User: The target is antibiotic biosynthesis monooxygenase from Pseudomonas.

Target sequence: MIDVVVEIACQPGRRQQVLDAVLANQARVQAEVGCLAYRPLVDVAAGLPEQQQDGDGLVVLEQWQSLKHRQAHLASPHMLDFQRDTGEWIQQVRLRVLASP

Starting nanobody, numbered sequentially: EVQLVESGGGLVQPGRSLTLSCAASGFNFDDGVLGWYRQAPGKQRELVAAILEDITNYADSVKGRFTISRDNAKNSIYLQMNSLRPEDTALYYCALHSTVIEGGYNHRKIYWGQGTQVTVSS

A model of the two together, with the target as the first chain:
Amino acid sequence: MIDVVVEIACQPGRRQQVLDAVLANQARVQAEVGCLAYRPLVDVAAGLPEQQQDGDGLVVLEQWQSLKHRQAHLASPHMLDFQRDTGEWIQQVRLRVLASP
Amino acid sequence: EVQLVESGGGLVQPGRSLTLSCAASGFNFDDGVLGWYRQAPGKQRELVAAILEDITNYADSVKGRFTISRDNAKNSIYLQMNSLRPEDTALYYCALHSTVIEGGYNHRKIYWGQGTQVTVSS
Repeated sequence: MIDVVVEIACQPGRRQQVLDAVLANQARVQAEVGCLAYRPLVDVAAGLPEQQQDGDGLVVLEQWQSLKHRQAHLASPHMLDFQRDTGEWIQQVRLRVLASP
Repeated sequence: EVQLVESGGGLVQPGRSLTLSCAASGFNFDDGVLGWYRQAPGKQRELVAAILEDITNYADSVKGRFTISRDNAKNSIYLQMNSLRPEDTALYYCALHSTVIEGGYNHRKIYWGQGTQVTVSS
């Protein structure tokens, strides 16, 4: 089992369009073989000194049965369509791929 | 510079076969998803097949008839098209869905070839 933290930095003024596209894909991704979790998230103002917030960013928390299952996800038609449709709205994507010690 | 060059298109009769080739250069094959798209006149470009390492995916309209493959030694992917139908007539494009660093930013890009025409007609 692996956890993936996906940080999406959107172009100014485009976060809602990217978020809408992520949410529209959510059910299809959650139905993929080996998808254990797929959770799009945005920042909440918590008033914590340590908190980072990004008004142009969103996060997807993912869990996959294996790296192989996540590779199949990246090559799925709905994810390739997503990348084609949102590419102009996304500035940067950063990943952390994580496992329990 | 990423370059994708398609070849192998042509005119064929329904029920026949063609193999398309895409020679790729200027990138590491481990950097993305390679695939074939097609665009018929007046239609949007649509995904036909994709390959990431040994993982393949196909559009429903071509499953069982088309096969995507890759040859890492030749930096090439192929599309074997069997049992061709008139509705397969289109301009076929090779594509790379990649993540690249430009100007200090890590972002995703799609690179396209010039296309090769496939016409299925009697």

Expert: All structures and binding effects here are predictions, not measurements, and may be mistaken.

User: Does binding get worse or better with V33W/N57E/H97Q?

Expert: Much worse, by prediction. In the starting baseline, Val33 rests against target Ala75 and Leu80, while Asn57 and His97 hydrogen-bond to the target's Ala75 backbone and Gln83, respectively. This design has no reliable pose, and no single swap can be blamed.

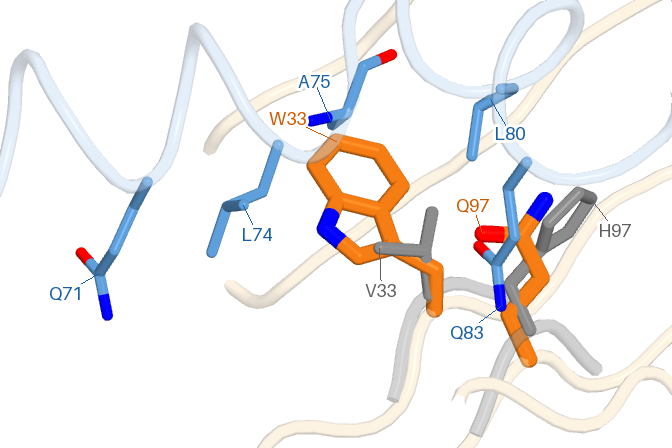
V33W and H97Q overlaid on the baseline pose near target Ala75, Leu80 and Gln83, with old side chains gray, new ones orange and target residues blue. Dashes in these pictures mark polar contacts in a single prediction; only those that persist from model to model count as bonds in the text.

User: Does H97V/S98Y/K109H do anything to binding at all?

Expert: Yes, it is predicted to weaken it greatly. Of these CDR3 residues, only His97 steadily touches the target. Valine cannot keep its hydrogen bond to target Gln83, which may matter, though the new pose is uncertain.

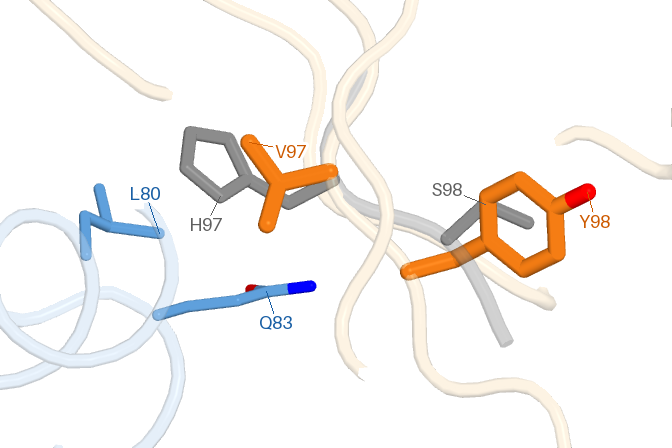
H97V and S98Y overlaid on the baseline pose near target Leu80 and Gln83.

User: What's the binding outcome of H97L/R108V?

Expert: A predicted reduction. Removing CDR3's Arg108 should relieve repulsion from target Arg70, but it risks a contact with target Val93, and leucine cannot replace His97's hydrogen bond. The new contacts are unresolved.

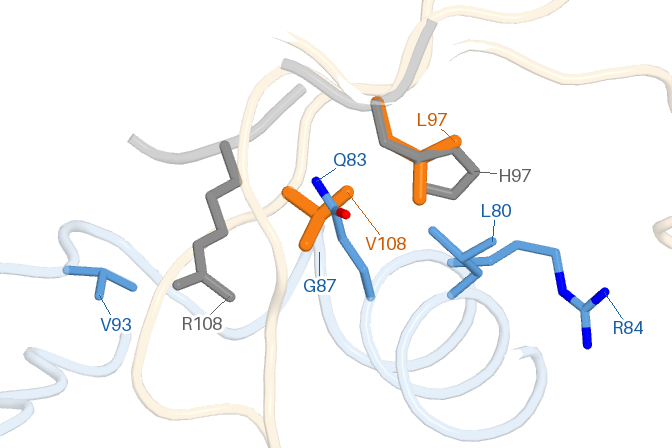
H97L/R108V overlaid on the baseline pose near target Leu80, Gln83 and Val93.

User: Is binding worse or better with N57W?

Expert: Worse, the prediction says. Asn57 in CDR2 bonds to the target's Ala75 backbone and lies against its Pro77. No dependable pose emerges, but tryptophan may be too bulky for that close approach.

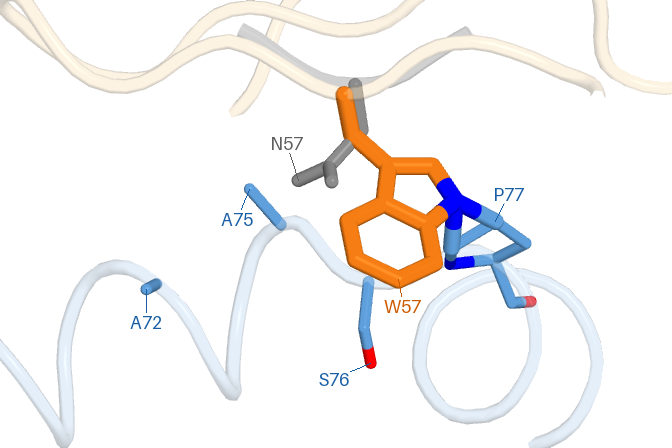
N57W beside target Ala75, Ser76 and Pro77.

User: Does N57V affect binding?

Expert: Yes, it sharply weakens predicted binding and leaves the pose uncertain. Valine is compact, so bulk cannot be the whole story. Its branched, nonpolar side chain probably suits the target's Ala75 backbone poorly, having no hydrogen bond to offer.

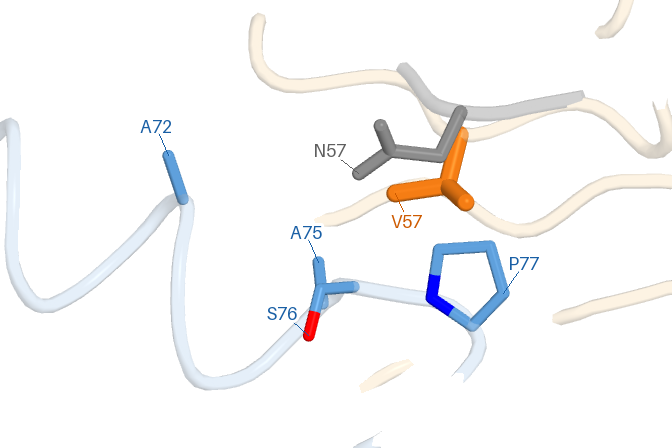
N57V overlaid on the baseline pose near target Ala75 and Pro77.

User: What comes of A50W/I55Q?

Expert: A large computed reduction in binding. In CDR2, Ala50 grazes target Ala75 and Leu80, and Ile55 sits against target Gln71 and Ala72. Tryptophan might crowd the interface, or glutamine pack less well, but there is no trustworthy pose to tell.

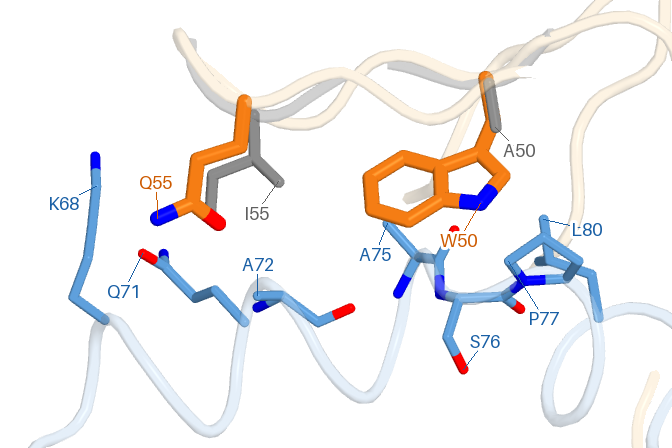
A50W/I55Q overlaid on the baseline pose near target Gln71, Ala72, Ala75 and Leu80.

User: Does S98Y/R108T make binding worse or better?

Expert: Most likely neither, as modelled. Binder position 98 makes no lasting contact either way. Thr108 touches target Gln83 in place of Val93 and removes the charge near target Arg70, so gains and losses may cancel. The baseline stays.

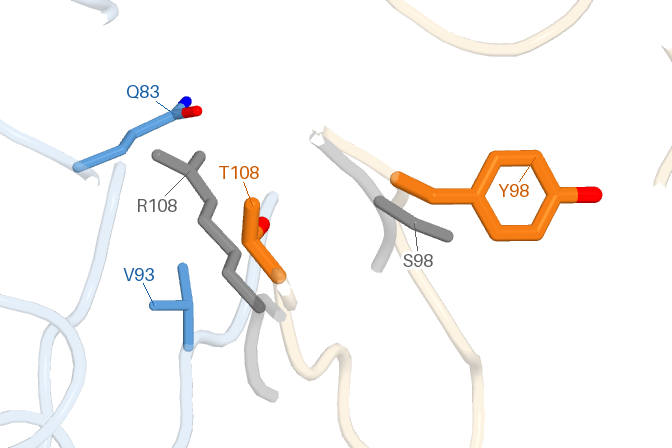
S98Y/R108T with target Gln83 and Val93.

User: Does I55E/N57Y change binding?

Expert: Yes, it is expected to weaken it. Glutamate puts a charge where the binder's Ile55 packs, and tyrosine is much larger than Asn57. Either could disturb CDR2's fit, but the pose is unsettled.

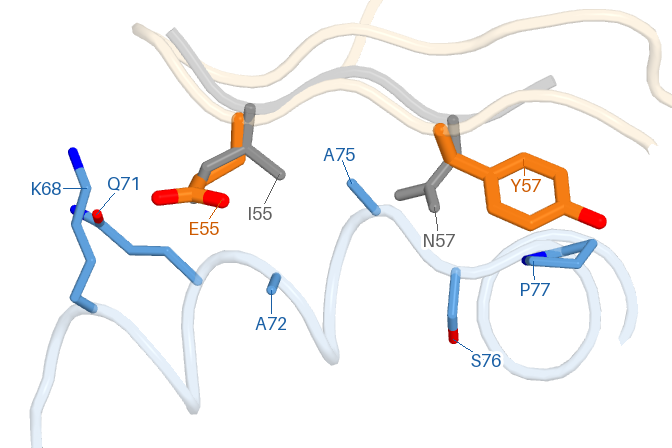
I55E/N57Y near target Lys68, Gln71, Ala75 and Pro77.

User: What's the binding outcome of H97S?

Expert: No meaningful shift is predicted, and it isn't kept. Ser97 retains the hydrogen bond to target Gln83, although its contact with target Leu80 goes, as does Arg108's with target Val93. Polarity may therefore matter more than size here.

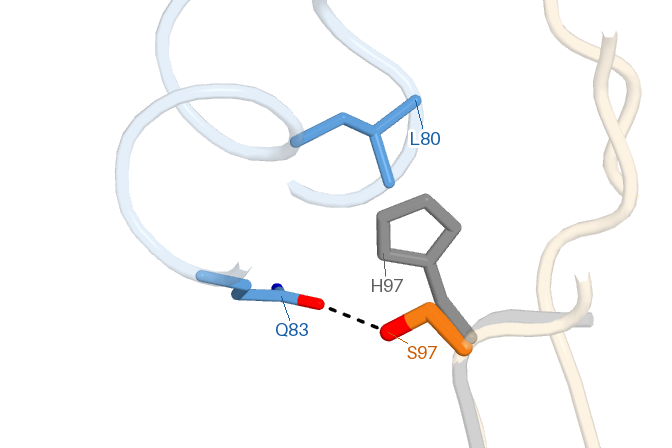
H97S beside target Leu80 and Gln83.

User: Is V33A/L52M/N106T worse or better?

Expert: Worse, as computed, with no clear pose. Alanine shortens CDR1's reach toward target Ala75 and Leu80, methionine alters CDR2's packing against target Gln71, and threonine sits where CDR3's backbone bonds to target Val93. Their effects cannot be separated.

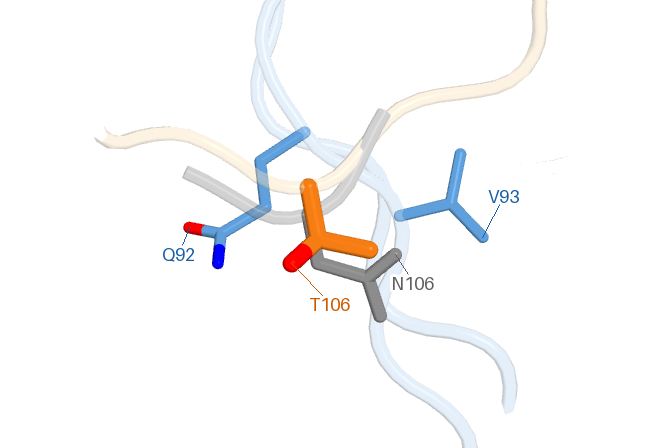
N106T beside target Gln92 and Val93.

User: Does A50V/Y105F/H107Y do anything to binding?

Expert: Yes, modelled binding falls steeply. Tyr105, which leans on target Gln92, loses its hydroxyl, while the binder's Ala50 and His107, both only brushing the target, grow larger. Crowding is possible, but without a firm pose the cause is unclear.

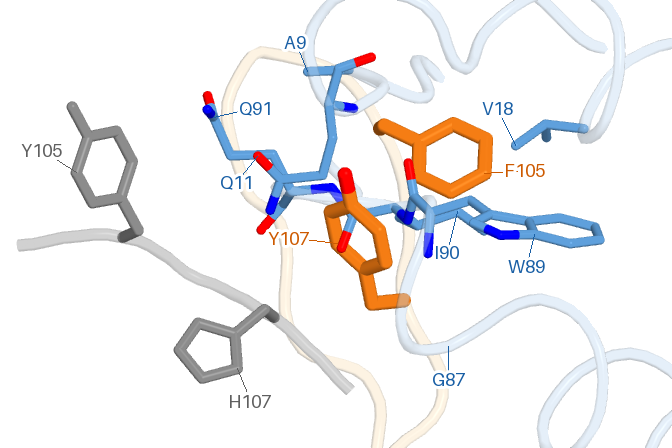
Y105F and H107Y overlaid on the baseline pose near target Trp89, Ile90 and Gln91.

User: What results from N57S/Y105L?

Expert: A predicted improvement, and this design becomes the baseline. Ser57 keeps the bond to the target's Ala75 backbone and the contact with its Pro77, using a smaller side chain. Leu105 only skims target Gln91 and Gln92. These contacts don't reveal which swap helps.

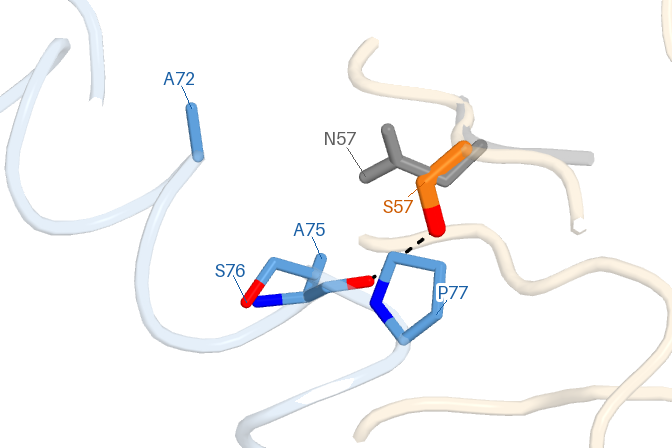
N57S beside target Ala75, Ser76 and Pro77.

User: Does binding get worse or better with I55S/I110H?

Expert: Far worse, by prediction. Ser55 gains a hydrogen bond to target Gln71 but stops touching Lys68. In CDR3, His110 bonds to the target's Gln83 backbone but leaves its Arg84. The binder's His97 and framework Arg45 also lose their bonds to target Gln83 and Arg84, respectively. The new contacts apparently cannot repay those losses.

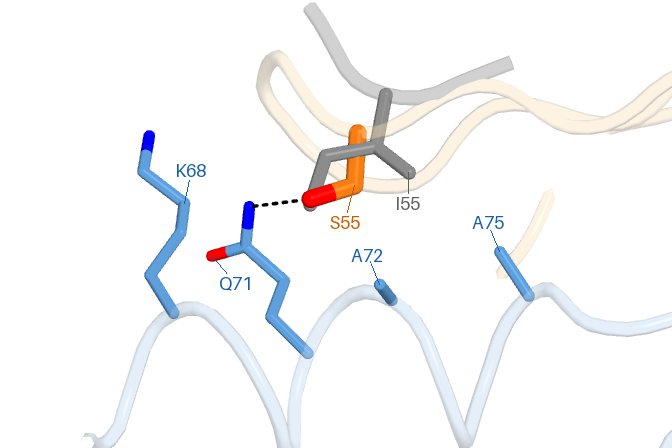
I55S beside target Lys68, Gln71 and Ala72.

User: Does S57Y/Y58W affect binding?

Expert: Yes, it greatly weakens computed binding. Tyr57 touches more of the target, but its hydrogen bond moves from the backbone of Ala75 to that of Ala72, and Trp58 loses a faint contact with target Pro77. The added bulk may displace CDR2.

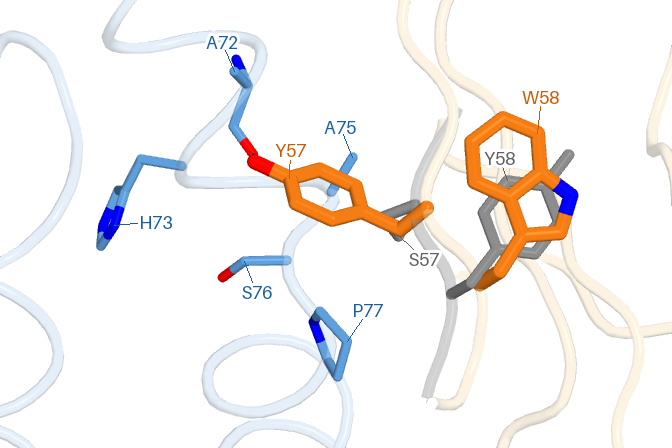
S57Y/Y58W near target Ala72, Ala75 and Pro77.

User: What's the binding outcome of V33D/L52F?

Expert: A large predicted reduction, with the pose in doubt. Asp33 would bring a charge against the target's nonpolar Ala75 and Leu80, which is usually costly, and phenylalanine may not fit where Leu52 meets target Gln71.

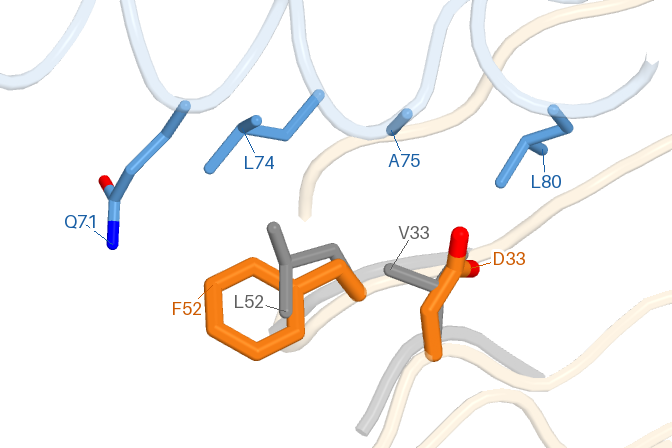
V33D/L52F overlaid on the baseline pose near target Gln71, Ala75 and Leu80.

User: Is binding worse or better with E53L/S98I/R108W?

Expert: Better, as modelled, and all three swaps join the baseline. Where Arg108 rests only on target Val93, Trp108 also reaches Phe82, Gln83 and Ile90, a largely hydrophobic patch suited to its rings. Leu53 still just grazes target Gln71, and Ile98 makes no stable contact. Tryptophan is a plausible contributor, though no design isolates it.

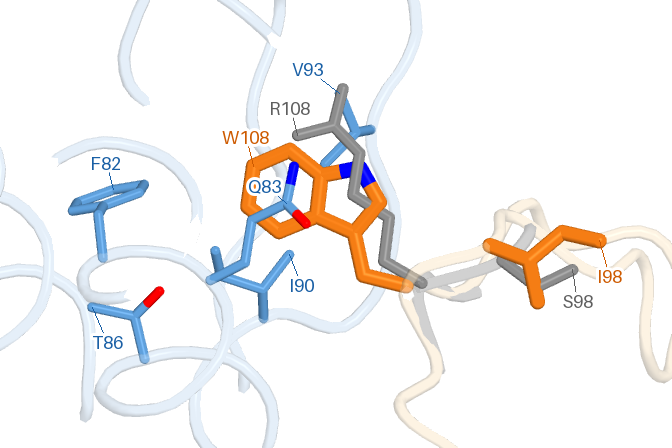
R108W and S98I with target Phe82, Gln83, Ile90 and Val93.

User: Does I55L do anything to binding at all?

Expert: Not really, it's predicted to be neutral, so Ile55 stays. Leucine meets the same target residues, Lys68, Gln71 and Ala72, suggesting either aliphatic shape serves.

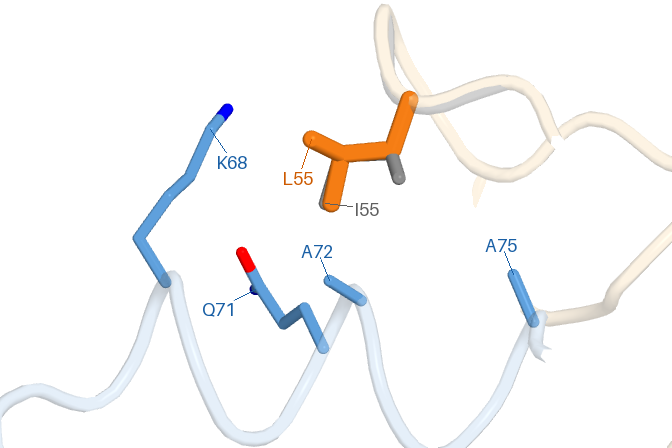
I55L beside target Lys68, Gln71 and Ala72.

User: What comes of N106P?

Expert: A computed improvement, which is kept. Pro106 preserves the backbone-to-backbone hydrogen bond with target Val93 and adds packing against target Arg94, while the binder's His107 settles onto target Gln92. Proline may also stiffen CDR3 in a shape that fits this strand.

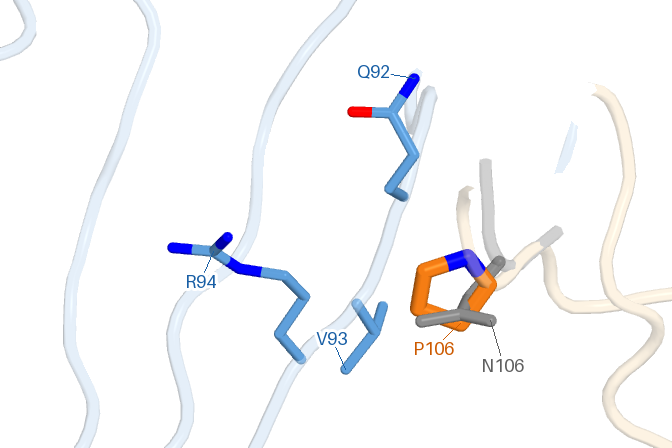
N106P beside target Gln92, Val93 and Arg94.

User: Which design is best overall?

Expert: The one carrying E53L/N57S/S98I/Y105L/N106P/R108W, which is predicted to bind far better than the start.

Its sequence: EVQLVESGGGLVQPGRSLTLSCAASGFNFDDGVLGWYRQAPGKQRELVAAILLDITSYADSVKGRFTISRDNAKNSIYLQMNSLRPEDTALYYCALHITVIEGGLPHWKIYWGQGTQVTVSS

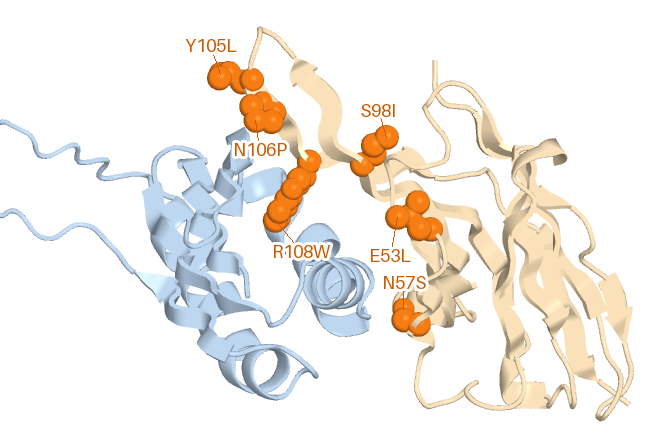
The final complex, with the target pale blue, the binder pale orange and side chains that differ from the start as orange spheres.

User: What does this target want from a binder?

Expert: Along the target's helices, the predictions favor aliphatic side chains at binder positions 33, 47, 52, 55 and 110, with Asp54 pairing with target Lys68. They favor a small polar residue at 57 for the target's Ala75 backbone, and a hydrogen-bonding one at 97 for its Gln83. By the target's strand, they favor Pro106, and the best design has Trp108 covering the hydrophobic patch nearby.

They argue against tryptophan or valine at 57. Less certainly, since those swaps come in groups, they disfavor tyrosine at 57, nonpolar residues at 97, polar ones at 55, enlarging Ala50 and replacing Val33.